An exposed β-strand poses a double chemical problem: its backbone offers hydrogen bonds that demand precise alignment, while the oily and polar side chains around it each need a suitable neighbour. Here the strand belongs to deoxyribodipyrimidine photo-lyase from Vibrio, and its partner is a 79-residue minibinder.

Target sequence: MKLVWLRRDLRAVDNAALNEALISGEPVCALFVATPQQWQQHDLAPIQADLIYRRLFALQEELSALNVPLLYREVATFADSVDAVQQVAVASGAKQVLANRDYELNEQKRDALAAERLQQHGIDWHSFDDKCVMAPGSV

Starting binder: MKEINELLDEIYREVMELAKKKGPPLFIIPGVDSDEPEPAGVLLSIKGKEIFREDIKEPLTREEKIEKLRKWLELIKNA

The predicted pose of the binder on its target:
Amino acid sequence: MKLVWLRRDLRAVDNAALNEALISGEPVCALFVATPQQWQQHDLAPIQADLIYRRLFALQEELSALNVPLLYREVATFADSVDAVQQVAVASGAKQVLANRDYELNEQKRDALAAERLQQHGIDWHSFDDKCVMAPGSV
Amino acid sequence: MKEINELLDEIYREVMELAKKKGPPLFIIPGVDSDEPEPAGVLLSIKGKEIFREDIKEPLTREEKIEKLRKWLELIKNA
Repeated sequence: MKLVWLRRDLRAVDNAALNEALISGEPVCALFVATPQQWQQHDLAPIQADLIYRRLFALQEELSALNVPLLYREVATFADSVDAVQQVAVASGAKQVLANRDYELNEQKRDALAAERLQQHGIDWHSFDDKCVMAPGSV
Repeated sequence: MKEINELLDEIYREVMELAKKKGPPLFIIPGVDSDEPEPAGVLLSIKGKEIFREDIKEPLTREEKIEKLRKWLELIKNA
């Protein structure tokens, strides 16, 4: 079983991590982890939170055609997202977690921590460039 | 009495078992990941059809969250 951790990429089309997860024909599950308290602190109004729920319902229709469950968690902090991903991955029996790469420093640190904790549970971490041919630091 | 994290582990296992039997769900469970009082809820939808929902606007204490998680786990098992 493969778990796709969705961040900014709440879509089934042109999603590198999702496409890669589906190649093998193994069961795939998708997870989104929200931090609503952090959204309020950065002037994200409740209207934007409602748009996320509407997007999740639309995404369910797209993922249902691919036989992919869509799971949603809310956590208090950005750092708590790692704990949520680990919990869902272990409980669902995932052997791999796949995500589209984030290039901002705090997200890279979060993802490095996630990879480390998942490896302690025998779960592989894989990240993909969703938006360009070249990864950061490549020639 | 089980802690919130142990109940969430069981809930996700049961959601994945349900997915095998009934098809891919949308599963939404807000307001249950901290010890602080907060609004909470649950939604389970399968193939675009709502199976159950509860929206709780009154802030739930930790103990109230545990009781809700137990109820929701039983709803998922019997869905």

The binder's first strand pairs with target L70 and Y72, and its first helix lies against target Q87, V88 and A91. All structures are computed, and each effect comes from comparing predicted interfaces, with nothing measured. Every mutant is built from and judged against the current lead, initially the starting binder.

Q: What follows from K2→E, I28→F and G31→D? Helical K2 has no steady partner, strand residue I28 touches target Y72, and loop residue G31 grazes target E74.

A: The modelled interface deteriorates. F28 adds target Y53 and D31 meets target E74 and V75, but binder P30, D33 and S45 lose contacts, which may outweigh the gains.

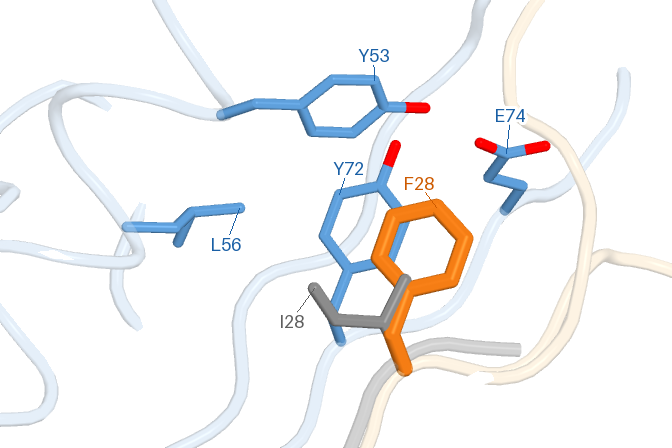
I28→F near target Y53, L56 and Y72, with the old side chain gray, the new one orange and target residues blue. Throughout, dashed lines are the polar contacts of just the one model drawn; only those that persist from model to model count as bonds in the text.

Q: Suppose I28→F and G31→D come with P30→R, at a strand position touching target E74?

A: The predicted effect is neutral. F28 reaches target Y53, L56, F57 and Y72, R30 stays against target E74, and binder I29 and D31 bond to that residue's backbone. Losing the bonds from binder S45 to target Q60 may offset this. The current lead stays.

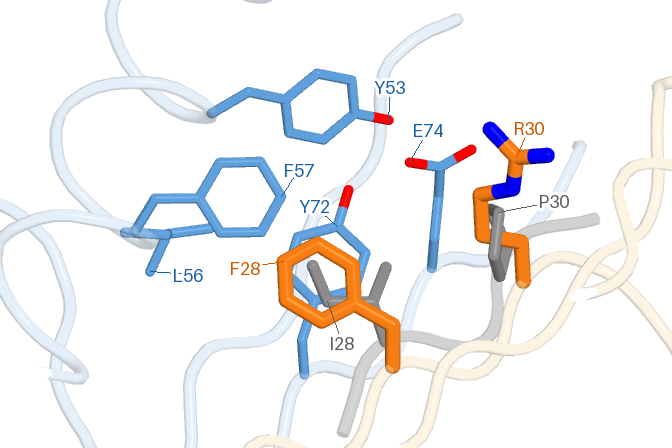
I28→F and P30→R beside target Y53, F57, Y72 and E74.

Q: How do A19→V, I29→Y and L43→I fare? Helical A19 brushes target P69, I29 in the first strand skims target Y72 and R73, and L43 in the second touches target F57.

A: A far weaker binder is expected, and it cannot be placed reliably. Crowding is possible, but no single replacement can be blamed.

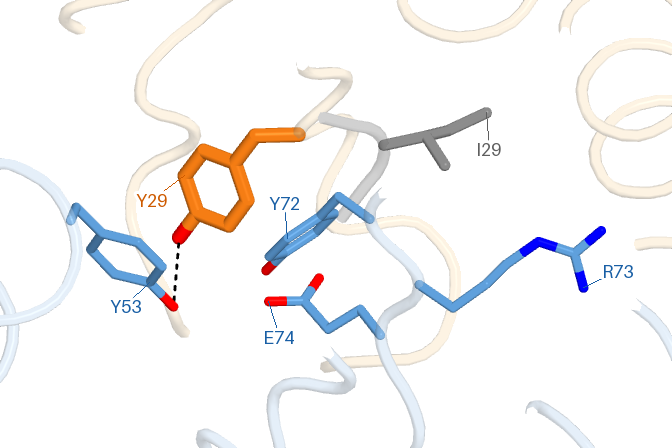
I29→Y near target Y72, R73 and E74.

Q: What does Y12→W do alone? Helical Y12 nestles among target L71, R73 and V88, hydrogen-bonding to R73.

A: It is predicted to be very harmful, leaving the binding arrangement uncertain. The larger indole probably does not fit this space.

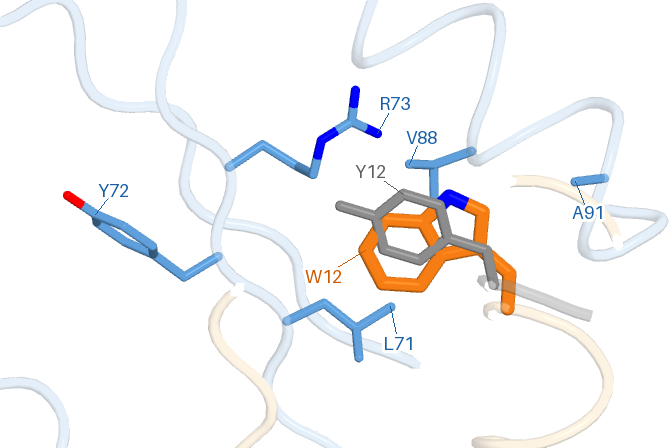
Y12→W among target L71, R73, V88 and A91.

Q: And L26→H, where the strand's leucine lies against target L56, F57, Q60 and L70?

A: The predicted effect is strongly negative, and no dependable complex emerges. Burying polar histidine in a mostly oily patch is probably costly.

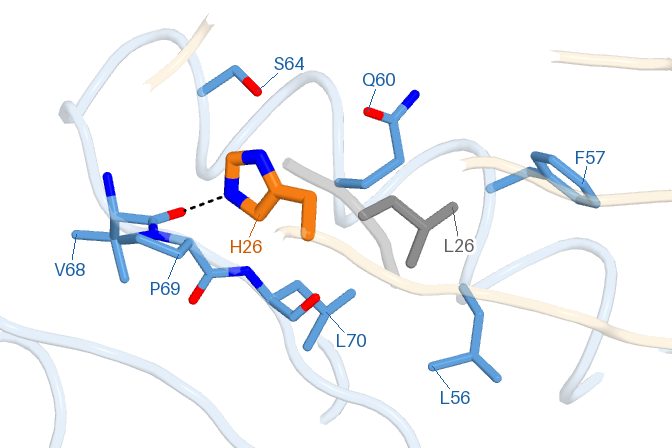
L26→H beside target L56, F57, Q60 and L70.

Q: What about L26→Q, P30→F and K47→I? L26 occupies that same patch, P30 touches target E74, and loop residue K47 brushes target Q60 and S64.

A: The modelled interface deteriorates sharply, with no trustworthy placement. Glutamine may share histidine's polarity problem, though the other replacements could contribute.

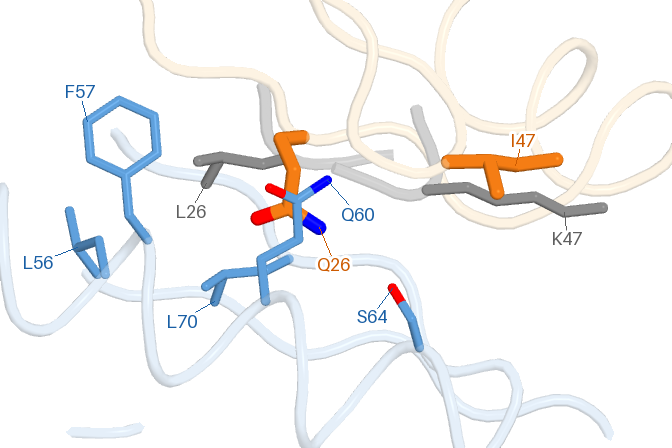
L26→Q and K47→I, laid onto the earlier design's pose, near target F57, Q60, S64 and L70.

Q: What happens with N5→V, P25→S and I46→L? Helical N5 makes a backbone hydrogen bond with target Q87, loop residue P25 touches target P69 and bonds to L70's backbone, and strand residue I46 grazes target Q60.

A: Much weaker binding is predicted, and the new contacts are uncertain. Losing proline's rigidity might loosen the approach to the pairing strand.

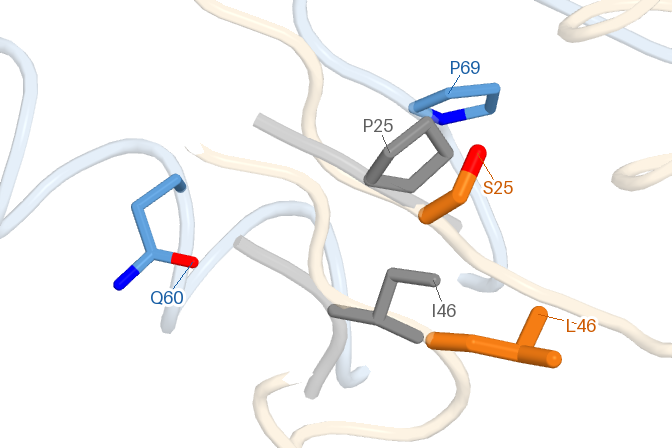
P25→S and I46→L with target Q60 and P69.

Q: How does the helix take L8→A, R13→N and A19→K? L8 skims target R73 and Q87, R13 touches target A91, and A19 brushes target P69.

A: Together they are predicted to be very harmful. Without a reliable arrangement, contacts cannot explain why.

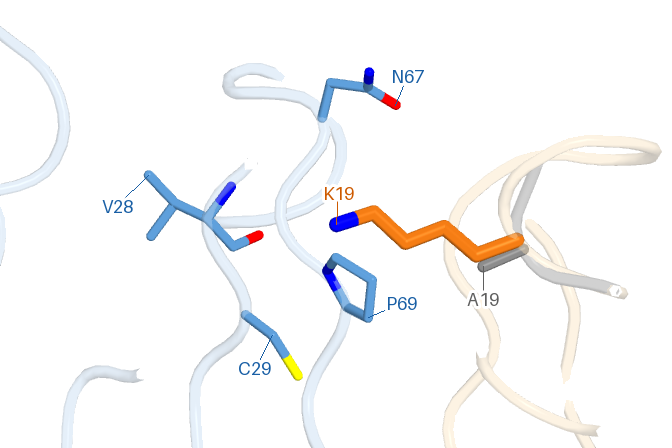
A19→K, laid onto the earlier design's pose, near target V28, C29, N67 and P69.

Q: What comes of L26→F, V32→P and S45→I? L26 sits in the oily patch, loop residue V32 lacks a steady partner, and strand residue S45 hydrogen-bonds to target Q60.

A: The modelled interface improves, making this mutant the current lead. F26 keeps leucine's partners, P32 meets target R73, and I45 gives up the bonds to target Q60 and only grazes F57. Fuller packing or a stiffer loop may help, but neither is isolated.

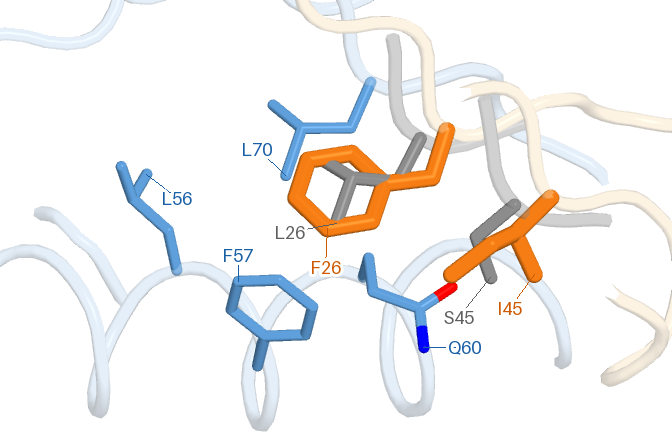
L26→F and S45→I beside target L56, F57, Q60 and L70.

Q: What do V15→P, F27→W and G31→Y bring? Helical V15 brushes target L71, strand residue F27 touches it while pairing with target L70 and Y72, and G31 grazes target E74.

A: A strongly negative effect is predicted. W27 keeps the pairing, P15 meets target L71 and Y31 skims target R73 and E74, but the binder shifts and its R13 leaves target A91. Proline may distort the helix.

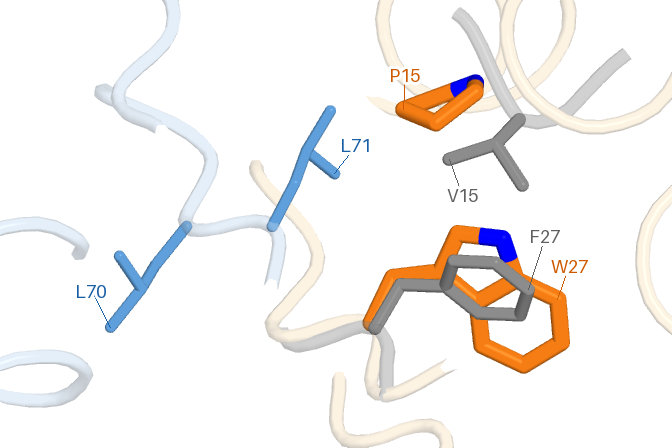
F27→W and V15→P near target L70 and L71.

Q: How about F26→W, E36→D and E38→A? F26 fills the oily patch, while in a loop E36 touches target Q37 and E38 has no steady partner.

A: This is expected to be a far weaker binder, with no settled placement. Tryptophan may overfill the patch, although the loop replacements could also matter.

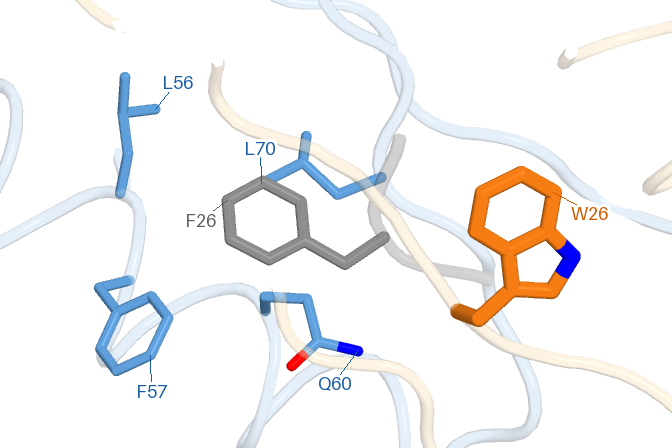
F26→W among target L56, F57, Q60 and L70.

Q: What if Y12→W, P24→G and F26→M are combined? Y12 now touches target Q87 and V88, loop residue P24 rests on target S64, N67, V68 and P69, and F26 holds the patch.

A: The modelled interface deteriorates greatly and its geometry becomes unreliable. W12 may suffice to explain this, given its earlier effect, so little is learned about G24 or M26.

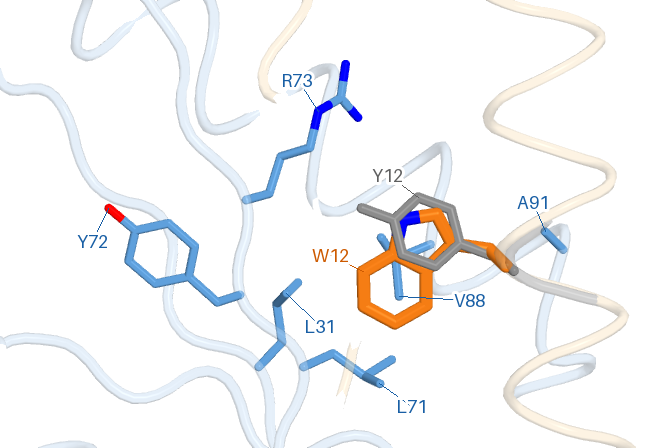
Y12→W, laid onto the earlier design's pose, near target L71, R73, V88 and A91.

Q: What does P30→R do alone, now that P30 has no steady target contact?

A: It is predicted to be helpful and joins the current lead. R30 lies against target E74, while binder Y12 loses a contact with target L71. Opposite charges plausibly help, and arginine may suit a strand better than proline. Its companions may have masked this benefit earlier.

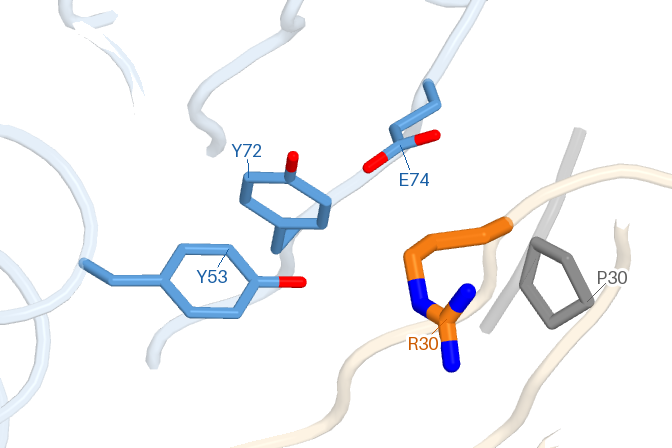
P30→R beside target Y53, Y72 and E74.

Q: And P25→T, where proline touches target P69 and bonds to target L70's backbone?

A: The predicted effect is negative. T25 keeps the bond but loses target P69, and binder P24 leaves target N67, V68 and P69, although binder A19 gains P69. Proline probably holds this loop in shape.

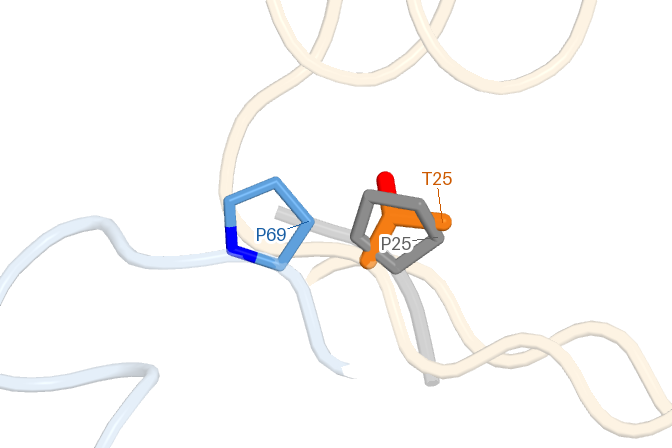
P25→T next to target P69.

Q: What results from F27→I, I29→F and L43→F? F27 pairs with target L70 and Y72 and touches L71, I29 now pairs with target Y72 and E74, and L43 touches target F57.

A: A much weaker binder is expected. I27 and F43 keep their partners and the helix gains contacts, but F29 loses the backbone bond to target E74. A bulky ring here may disturb the pairing, consistent with the earlier mutant containing Y29.

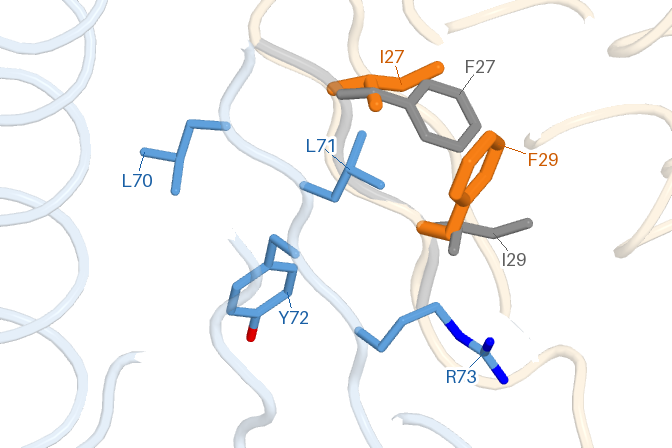
F27→I and I29→F along target L70, L71, Y72 and R73.

Q: How do D9→T, F26→L and K47→N fare? Helical D9 hydrogen-bonds to target Q87, F26 occupies the patch, and K47 has no steady partner.

A: The set is predicted to be harmless, but is not carried forward. T9 keeps the bond and adds target A91, L26 lacks the contact with target L56, and N47 stays free. Gains and losses may cancel.

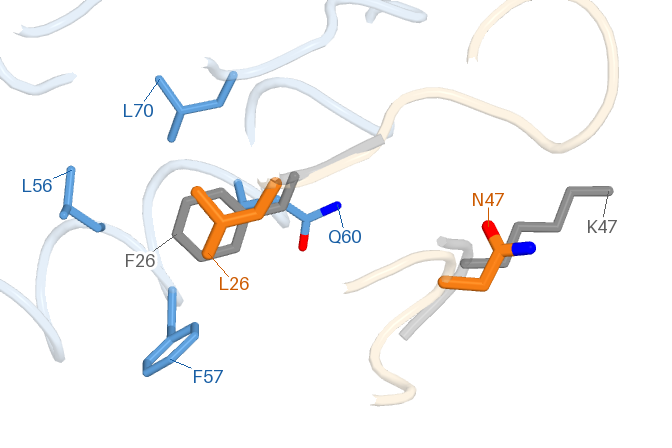
F26→L and K47→N with target L56, F57, Q60 and L70.

Q: Suppose D9→T comes with Y12→F and E54→D? D9 bonds to target Q87, Y12 touches target Q87 and V88, and E54 in the third strand has no steady partner.

A: The predicted effect is positive, and all three enter the current lead. T9 again bonds to target Q87 and touches A91, F12 settles among target L71, R73 and V88, and D54 stays free. Better nonpolar packing may outweigh the costs: binder R13 leaves target A91, and binder D33 loses its salt bridge to target R73 and nears the like-charged target D80. No replacement earns the credit alone.

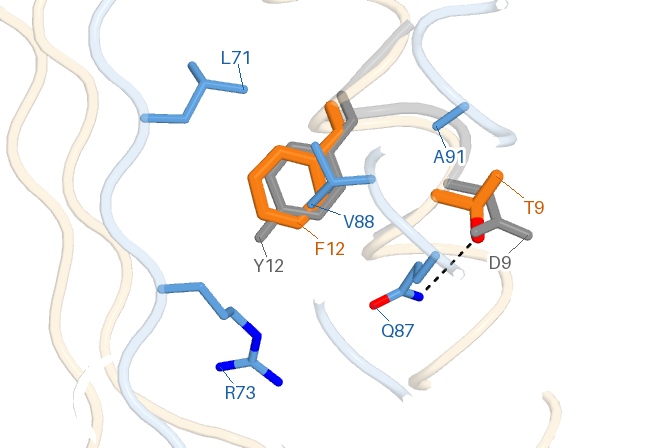
Y12→F and D9→T near target L71, R73, Q87, V88 and A91.

This last mutant is the best overall. It carries D9→T, Y12→F, L26→F, P30→R, V32→P, S45→I and E54→D, and its confidently modelled interface is far better than the starting one.

Final binder: MKEINELLTEIFREVMELAKKKGPPFFIIRGPDSDEPEPAGVLLIIKGKEIFRDDIKEPLTREEKIEKLRKWLELIKNA

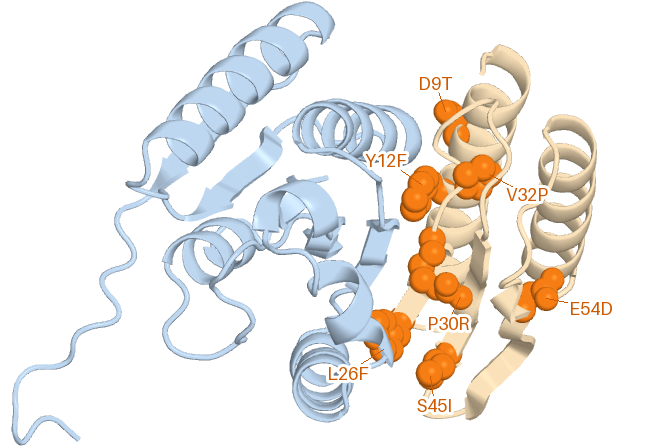
The final complex, with the target pale blue, the binder pale orange and side chains that differ from the start as orange spheres.

The predictions favor a binder whose backbone at positions 25, 27, 29 and 31 pairs with target L70, Y72 and E74. Prolines at 24 and 25 lead into this strand around target P69, and arginine at 30 lies beside target E74. Position 26 calls for phenylalanine or leucine against target L56, F57 and L70. On the helix, phenylalanine or tyrosine at 12 suits the surface around target V88, while threonine at 9 can both bond to target Q87 and touch A91.

The clearest things to avoid are tryptophan at 12, histidine at 26 and threonine at 25. Less certainly, because the evidence comes from combined replacements, the predictions also disfavor glutamine or tryptophan at 26, aromatic rings at 29 and proline within the helix.